Shaping a nanobody to fit a STAS domain

How does a binder cover a surface where greasy side chains lie among charged ones? Burying hydrocarbon is generally favorable, but stripping water from a charge or a backbone polar group has a cost unless a partner takes the water's place. Our target, a STAS domain-containing protein, poses this problem at a site built from helix, strand and loop, where isoleucine, leucine, valine and proline mix with arginine and glutamate. All structures here are computed, and the effect of each change on binding is likewise calculated rather than measured.

Target sequence: MSQASLREGAAGELQLAGVLDYSSGPALREQGGRLIRASQAAELVVDCSAVERSSSVGISLLLAFIRDARKAGKVLSVRALPDDMREIAKVSSLLEILPLQE

Starting nanobody: QVQLVETGGGLVQTGGSLRLSCKASGRTSILLVYGWFRQAPGKERDFVAKITKRGGRTTYADSVKGRFTISRDNASNMVYLLMNNLKPEDTAVYYCAATVYPWEDDTGPSDFNYWGQGTQVTVSS

The predicted pose of the binder on its target:
């Protein structure tokens, strides 16, 4: 299974990838905070198209990234949320509090 | 890429009513809360009302409770502020605002990411 990763490609575009679970969550949360604070872009997007599988940890990560962006005075939205993450957000009543690009 | 445009301002007598409209366009899917603020001459922008996309939950400044109503039309990306029983103290430029953040305690101007140009409301005595 692929290692989970988060990286900034094009300015302001953060690629989230791999399997998002208990074991990968803490490192990704820390890395996300650093990338968001350091980014030169005022508007950021977390692209989820390369996420292979996610537990509820994936939604927790997205919420943490949104909070980090707010603290940094930046706007963060989410693109390409996979079906499994969307379903987890839906059953947790969190889908409608995610700023989703359509 | 988000644009907010207010309409409906004007001159009205004390005790009268106005409805302000705000059209949102562009990448509106990311917007989670809409609000109205107002700025009287020589004063800071003050919170008036906000409404969440989820559940349509509303919050009002104490000074307008019972007189003003914020509402949304989901299909048209319109936000409204119905202002009843207007007073001279309500005279201000009214701004539509929106944010990507859903936190209900946020009523400051710095908590909103996008702003319209404003529409003047003048309440004569």
């Amino acid at each position: 299974m692929s290692q989970a990763s988060l990286r900034e490609g094009a300015a302001g575009e953060l690629q989230l990838a791999g399997v998002l679970d208990y074991s990968s969550g803490p490192a990704l949360r820390e890395q996300g905070g650093r990338l968001i604070r350091a980014s030169q872009a005022a508007e950021l997007v977390v692209d989820c198209s390369a996420v292979e599988r996610s537990s509820s940890v994936g939604i927790s990560l997205l919420l943490a990234f949104i909070r980090d962006a707010r603290k940094a005075g930046k706007v963060l939205s989410v693109r390409a949320l996979p079906d499994d993450m969307r379903e987890i957000a839906k059953v947790s009543s969190l889908l409608e509090i995610l700023p989703l690009q359509e | 890429q988000v644009q907010l445009v207010e309409t409906g301002g004007g001159l009205v007598q004390t005790g009268g009513s106005l409805r302000l409209s705000c059209k949102a366009s562009g990448r509106t899917s990311i917007l989670l809360v809409y609000g109205w603020f107002r700025q009287a001459p020589g004063k800071e922008r003050d919170f008036v009302a906000k409404i969440t996309k989820r559940g349509g939950r509303t919050t009002y400044a104490d000074s307008v409770k019972g007189r003003f109503t914020i509402s949304r039309d989901n299909a048209s990306n319109m936000v409204y502020l119905l202002m009843n029983n207007l007073k001279p103290e309500d005279t201000a430029v009214y701004y539509c605002a929106a944010t990507v953040y859903p936190w209900e305690d946020d009523t400051g101007p710095s908590d909103f990411n996008y702003w319209g140009q404003g529409t003047q409301v003048t309440v004569s005595s």

Numbering is sequential along each chain and follows no antibody scheme. In the starting model, all three of the nanobody's binding loops reach the target. CDR1 lies along the C-terminal stretch, CDR2 meets target Glu96, and CDR3 spans the helix carrying target Arg70 and the strand carrying target Val75. Every mutation is in the binder, and each variant is made from and compared with the running best, initially the starting nanobody.

We begin in CDR1 with histidine in place of Arg27, which is predicted to be harmless but no real help. The arginine rests against target Gln101, whereas the histidine finds no lasting partner. This particular arginine contact therefore seems to be worth little. The starting design remains the running best.

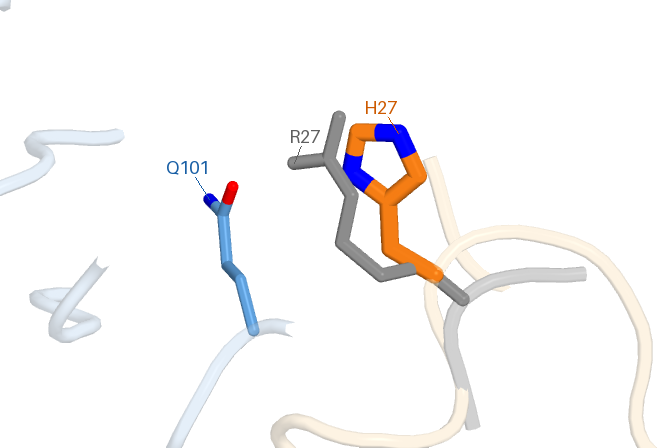
Histidine in place of Arg27 near target Gln101, with the old side chain gray, the new one orange and the target's residues blue. Here and below, any dashes link polar atoms that lie close in one sampled model; the description keeps to bonds found in a majority of the models.

The next variant has glutamine in place of Tyr101 and tyrosine in place of Asp111, both in CDR3. Computed binding goes down sharply. Tyr101 ordinarily lies against target Ile66 and Arg70 and hydrogen-bonds to the backbone of target Lys74, while Asp111 forms a salt bridge with that same Arg70. The variant has no reliable modelled position on the target, so its new contacts are unknown and neither mutation can be singled out.

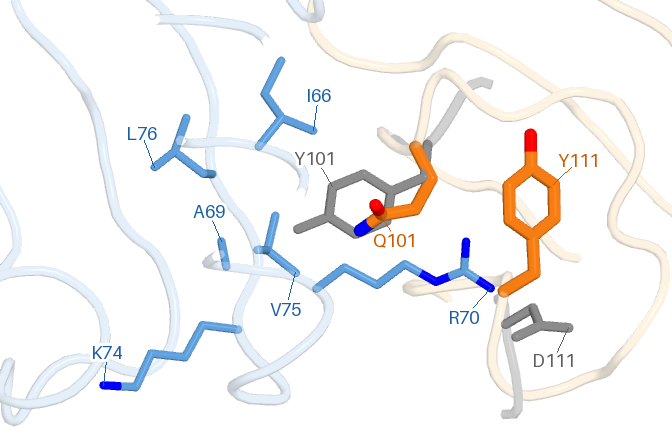
Glutamine in place of Tyr101 and tyrosine in place of Asp111, with target Ile66, Arg70 and Lys74.

Now take leucine in place of Ile30 and tyrosine in place of Leu32 in CDR1, leucine in place of Arg54 in CDR2, and tryptophan in place of Asp111. The predicted loss is large. In the running best, Ile30 sits against target Ser77, Pro99 and Gln101, Leu32 covers target Ile97, Leu98 and Pro99, and Arg54 pairs with target Glu96. Reshaping this packing while removing the charges at 54 and 111 may be too much at once, and no convincing complex emerges.

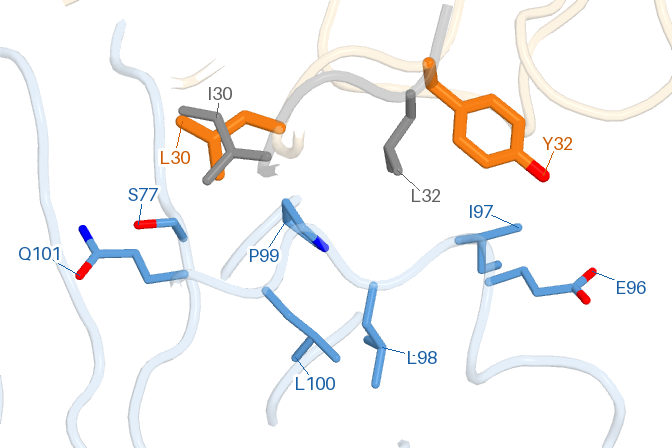
Tyrosine in place of Leu32 and leucine in place of Ile30, with target Ser77 and Glu96 through Gln101.

Asparagine in place of Tyr101, on its own, is strongly disfavored by the calculation. Asparagine can donate a hydrogen bond, but it is much shorter than tyrosine and has no ring to lay against target Ile66 and Arg70. Since this mutation alone leaves the docking uncertain, we infer that the position needs reach and a broad packing surface.

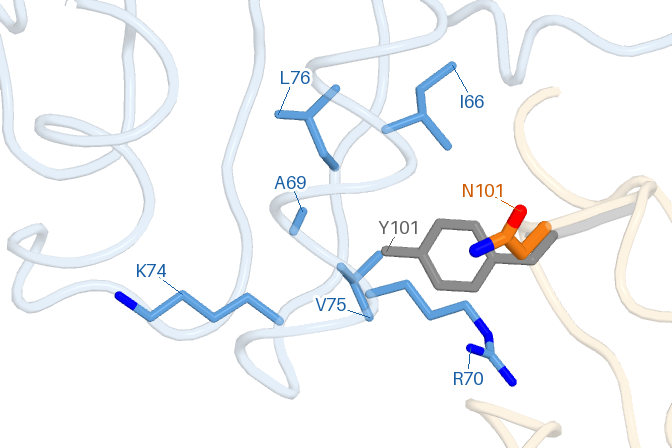
Asparagine in place of Tyr101, with target Ile66, Arg70 and Lys74.

With tyrosine in place of Leu32 and glycine in place of Arg54, computed binding falls a long way. Tyrosine brings bulk and a hydroxyl to the nonpolar patch around target Ile97, and glycine has no side chain to pair with target Glu96. Either could matter, and there is no trustworthy structure to decide between them.

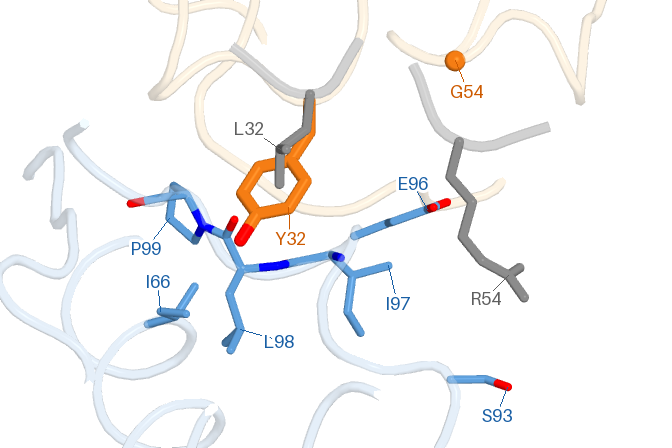
Tyrosine in place of Leu32 and glycine in place of Arg54, laid onto the earlier design's pose beside target Glu96 through Pro99.

Consider leucine in place of Ile30 together with leucine in place of Val100 in CDR3. The pair is predicted to be very harmful. Ile30 fits beside target Pro99 and Val100 against target Val75, but the variant cannot be placed with confidence. Both original side chains branch at the beta carbon, whereas leucine branches one atom farther out, which suggests that shape matters at one or both positions.

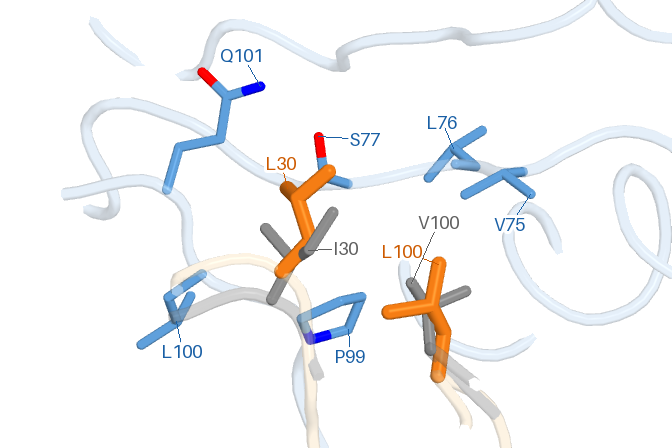
Leucine in place of both Ile30 and Val100, with target Val75, Ser77 and Pro99.

Leucine in place of Glu104, in CDR3, gives a predicted gain. The glutamate has no steady partner, while the leucine leans on target Arg70, whose long side chain offers hydrocarbon as well as charge. Elsewhere, binder Trp103 loses its packing against that arginine and binder Asp106 loses its salt bridge to it. The exchange is apparently worthwhile, and this variant becomes the running best.

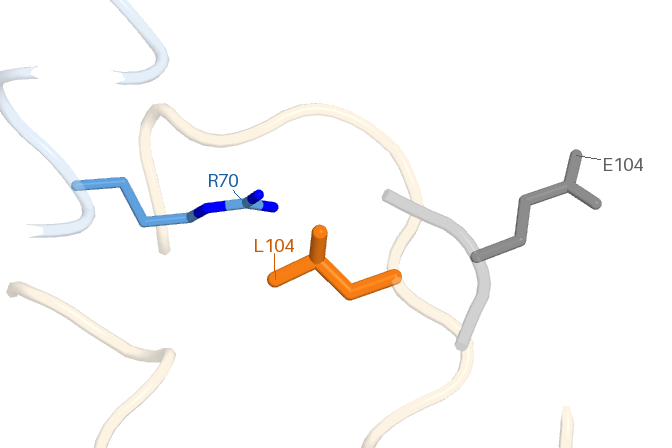
Leucine in place of Glu104, with target Arg70.

Next come lysine in place of Arg27, phenylalanine in place of Leu32, glutamate in place of Arg54 and, in CDR3, phenylalanine in place of Tyr114. The calculation strongly disfavors the combination and settles on no clear complex. Glutamate would put like charges together at target Glu96, phenylalanine at 114 lacks the hydroxyl for hydrogen bonding to target Glu43, and a ring at 32 might crowd target Ile97. All are plausible causes, but none is isolated.

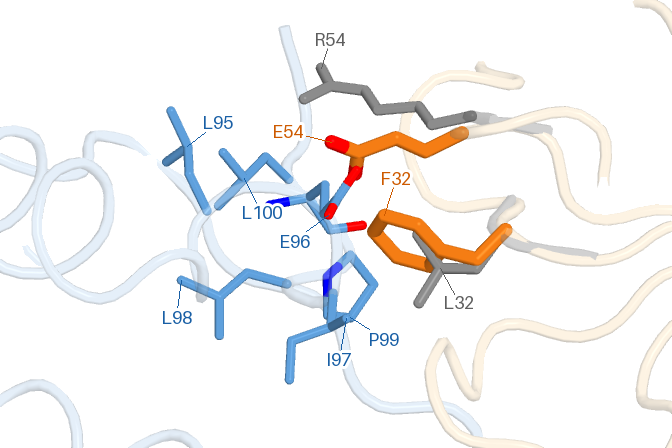
Phenylalanine in place of Leu32 and glutamate in place of Arg54, laid onto the earlier design's pose beside target Leu95 through Leu100.

Another variant carries isoleucine in place of Arg27, lysine in place of Ile30, alanine in place of Tyr101 and aspartate in place of Tyr114. Computed binding drops steeply. Its docking is unresolved, so we reason from the old contacts: lysine brings charge to the packing at target Pro99, alanine removes the ring from target Arg70, and aspartate would face the similarly negative target Glu43.

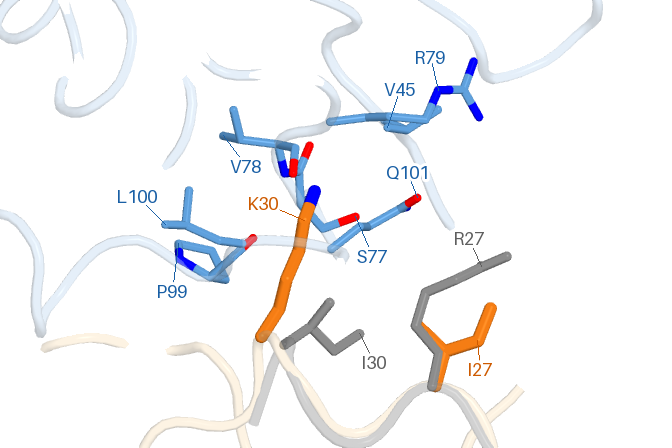
Lysine in place of Ile30 and isoleucine in place of Arg27, laid onto the earlier design's pose beside target Ser77, Pro99 and Gln101.

Histidine in place of Arg54, with glycine in place of Pro102 in CDR3, is predicted to be helpful. By this stage Arg54 lies against target Glu96 without a salt bridge, and histidine keeps that packing. Glycine only grazes target Ile97, where proline makes fuller contact. These contacts do not explain the improvement. Both mutations are carried forward.

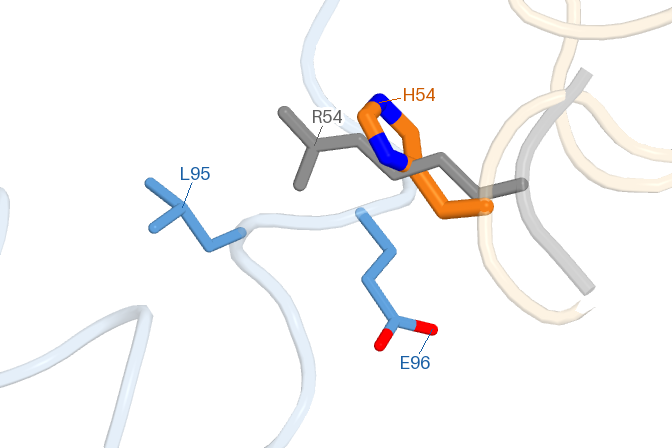
Histidine in place of Arg54, with target Leu95 and Glu96.

Now combine glycine in place of Ser29 in CDR1, methionine in place of Ile30, arginine in place of Tyr101 and tryptophan in place of Asp111. The result is a large predicted loss, with no dependable bound structure. Ser29 hydrogen-bonds to the backbone of target Leu100 and Glu102, and glycine has no hydroxyl to offer. Target Arg70 would also lose an acidic partner and acquire a positive neighbor, which may add to the damage.

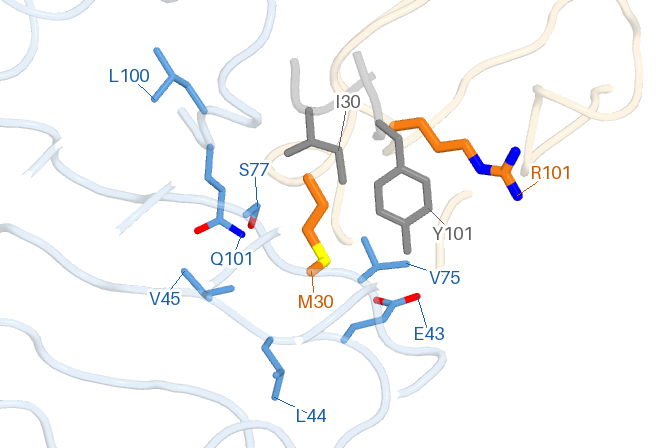
Methionine in place of Ile30 and arginine in place of Tyr101, with target Glu43, Val75, Ser77 and Gln101.

With methionine in place of Leu32, computed binding goes down. Methionine still reaches target Ile97 and Leu98 but gives up leucine's contact with target Pro99. A compact, branched side chain seems to cover this patch better than a slender, flexible one, and leucine stays.

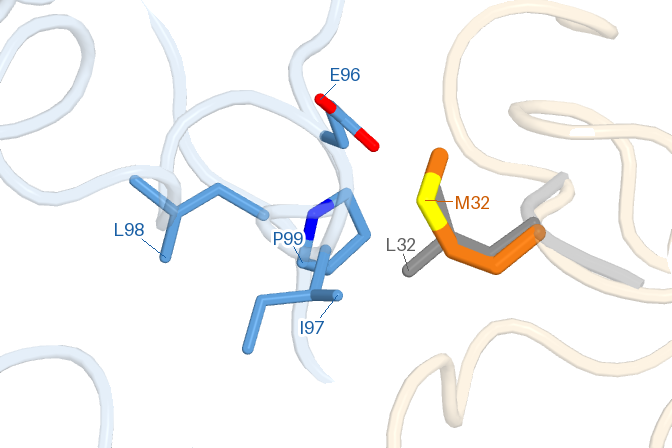
Methionine in place of Leu32, with target Ile97, Leu98 and Pro99.

Take phenylalanine in place of Leu32 with three CDR3 mutations: asparagine in place of Tyr101, leucine in place of Asp111 and methionine in place of Asn113. This set is predicted to be very harmful. It alters the residues facing target Ile97, Arg70 and Val75, and the new contacts cannot be read reliably. Asparagine at 101 causes a large predicted loss alone in the starting design, so it may suffice here too.

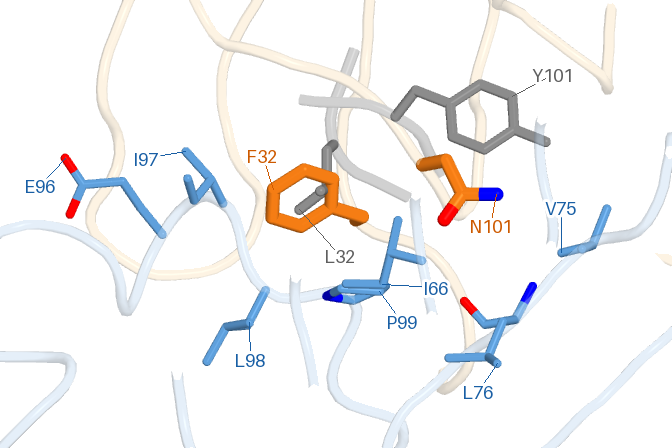
Asparagine in place of Tyr101 and phenylalanine in place of Leu32, with target Ile66, Val75 and Ile97 through Pro99.

Arginine in place of His54 restores the original CDR2 residue and is disfavored by the calculation. Both side chains lie against target Glu96, so the contacts offer no clear reason. The comparison does isolate a preference for histidine in this background, and it warns us that an opposite charge is not automatically the best partner for an acid. His54 is kept.

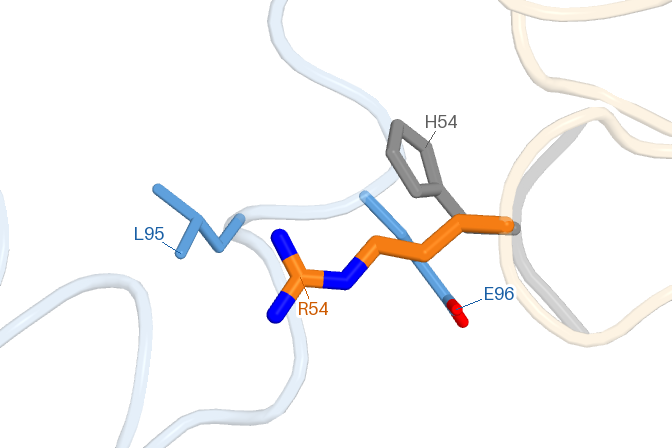
Arginine in place of His54, with target Leu95 and Glu96.

Arginine in place of Ile30 produces a large predicted loss. The nanobody no longer takes up a well-defined position, probably because a long, charged side chain cannot substitute for isoleucine among target Ser77, Pro99 and Gln101. Here the sensitivity of position 30 appears with no other mutation to confuse it.

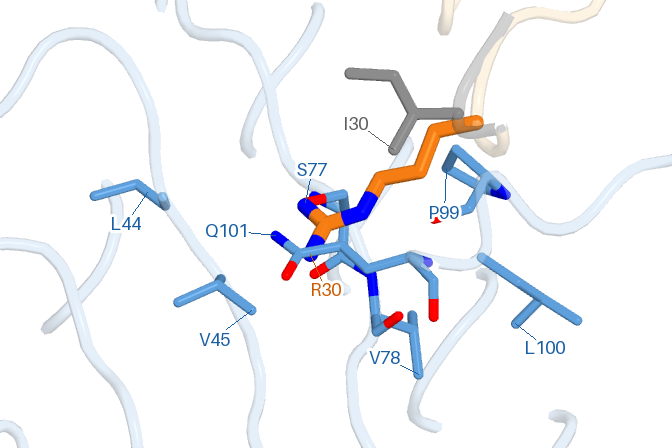
Arginine in place of Ile30, laid onto the earlier design's pose beside target Ser77, Pro99 and Gln101.

Serine in place of Gly102 leaves computed binding about the same. Serine makes fuller contact with target Ile97 than glycine does, but added contact need not mean a predicted gain. The running best keeps its glycine.

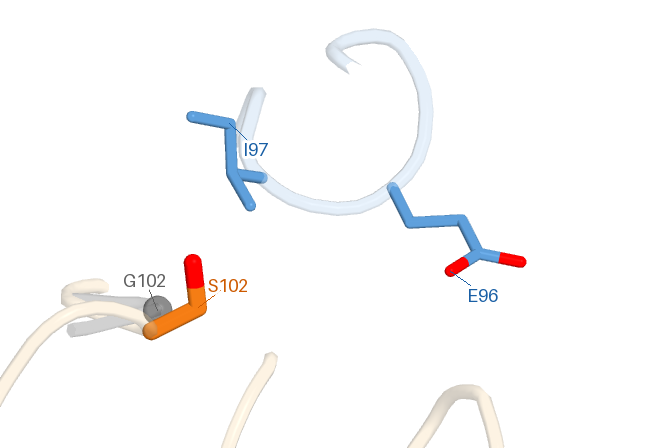
Serine in place of Gly102, with target Glu96 and Ile97.

Leucine in place of Arg27 is favored by the calculation and joins the running best. Like arginine, it rests against target Gln101. Perhaps leucine supplies that packing with less flexibility and no charge to desolvate, whereas the histidine seen earlier does not hold the contact at all.

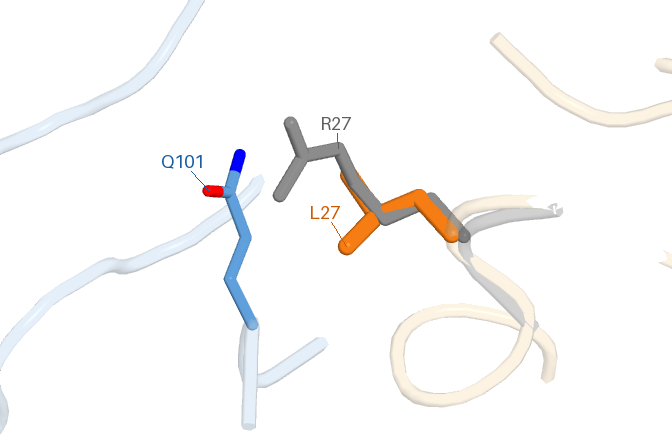
Leucine in place of Arg27, with target Gln101.

Now consider threonine in place of Ser29 with, in CDR3, tryptophan in place of Tyr101, tyrosine in place of Trp103 and tyrosine in place of Asn113. Computed binding goes up, and all four are carried forward. Thr29 preserves serine's hydrogen bonds to the backbone of target Leu100 and Glu102. Trp101 gives up the bond to target Lys74 but spreads across target Arg67 as well as Ile66 and Arg70, suggesting that aromatic surface matters more here than the hydroxyl.

By this point Trp103 has no stable contact, whereas Tyr103 hydrogen-bonds to target Arg67 and touches target Ile97. Tyr113 retains asparagine's contact with target Val75 and extends to target Glu43. Binder Asp106 also regains its salt bridge with target Arg70 and adds a backbone hydrogen bond. This comparison cannot divide the credit among the mutations.

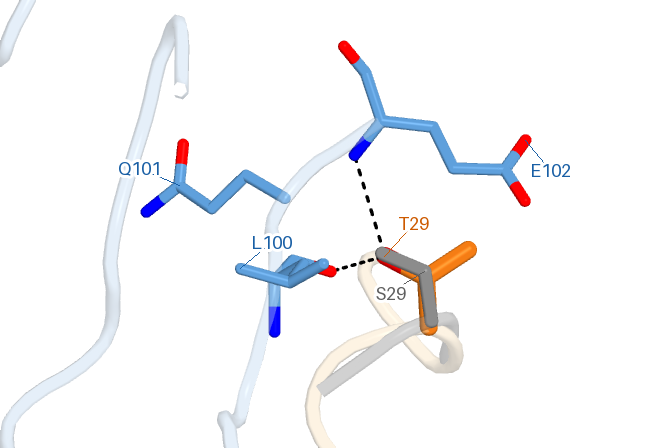
Threonine in place of Ser29, with target Leu100, Gln101 and Glu102.

Asparagine in place of Tyr113 undoes one of those mutations and is predicted to be harmful. The smaller side chain still meets target Val75 but no longer covers target Glu43. Tyrosine thus contributes in its own right, probably by spanning both residues, and it stays.

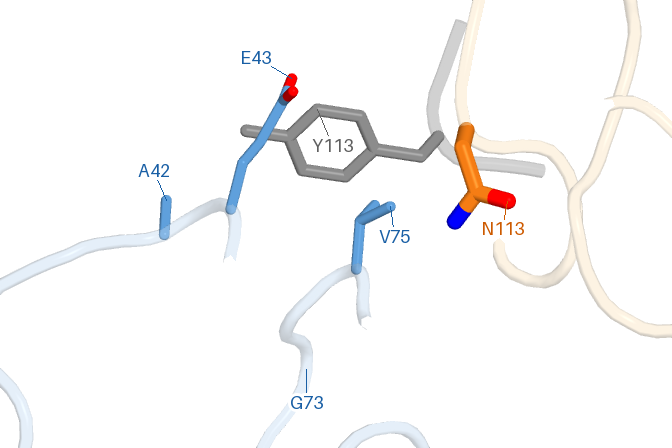
Asparagine in place of Tyr113, with target Glu43 and Val75.

The best design overall differs from the start by Leu27, Thr29, His54, Trp101, Gly102, Tyr103, Leu104 and Tyr113. Its predicted gain over the starting nanobody is large, and its interface is modelled with confidence.

Final sequence: QVQLVETGGGLVQTGGSLRLSCKASGLTTILLVYGWFRQAPGKERDFVAKITKHGGRTTYADSVKGRFTISRDNASNMVYLLMNNLKPEDTAVYYCAATVWGYLDDTGPSDFYYWGQGTQVTVSS

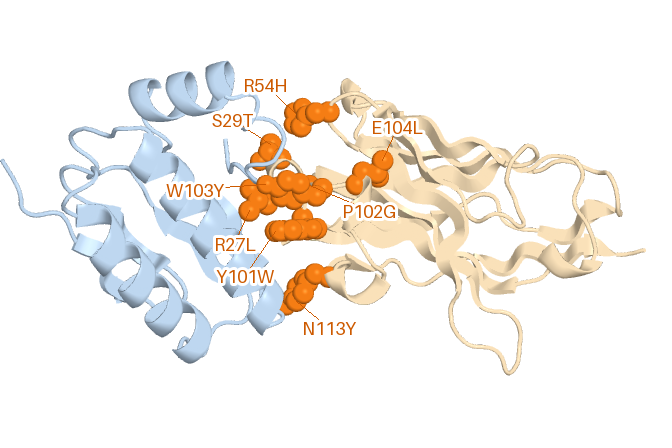
The whole final complex, with the target pale blue, the binder pale orange and the side chains that differ from the start shown as orange spheres.

What, then, does this target want? Along its C-terminal stretch, the predictions favor branched hydrocarbon from CDR1: Ile30 and Leu32 around target Pro99, and Leu27 against target Gln101. A small hydroxyl side chain at binder position 29, serine or threonine, satisfies the nearby target backbone. Beside target Glu96, histidine is favored over arginine at binder position 54.

From CDR3, the predictions favor a large aromatic residue at 101 against the target helix and tyrosine at 113 across target Glu43 and Val75. The best design also has Asp106 and Asp111 paired with target Arg70, Val100 on target Val75 and Pro99, Tyr103 bonded to target Arg67 and Tyr114 bonded to target Glu43, although none of these is tested alone. Leucine is favored over glutamate at binder position 104 when introduced, though it is not among the final contacts, and position 102 accepts glycine or serine.

The clearest things to avoid, according to the predictions, are arginine at binder position 30, methionine at 32 and a short polar side chain such as asparagine at 101 or 113. Aromatic rings at 32 and removal of the acid at 111 also deserve caution, though the evidence against them comes only from variants with several mutations.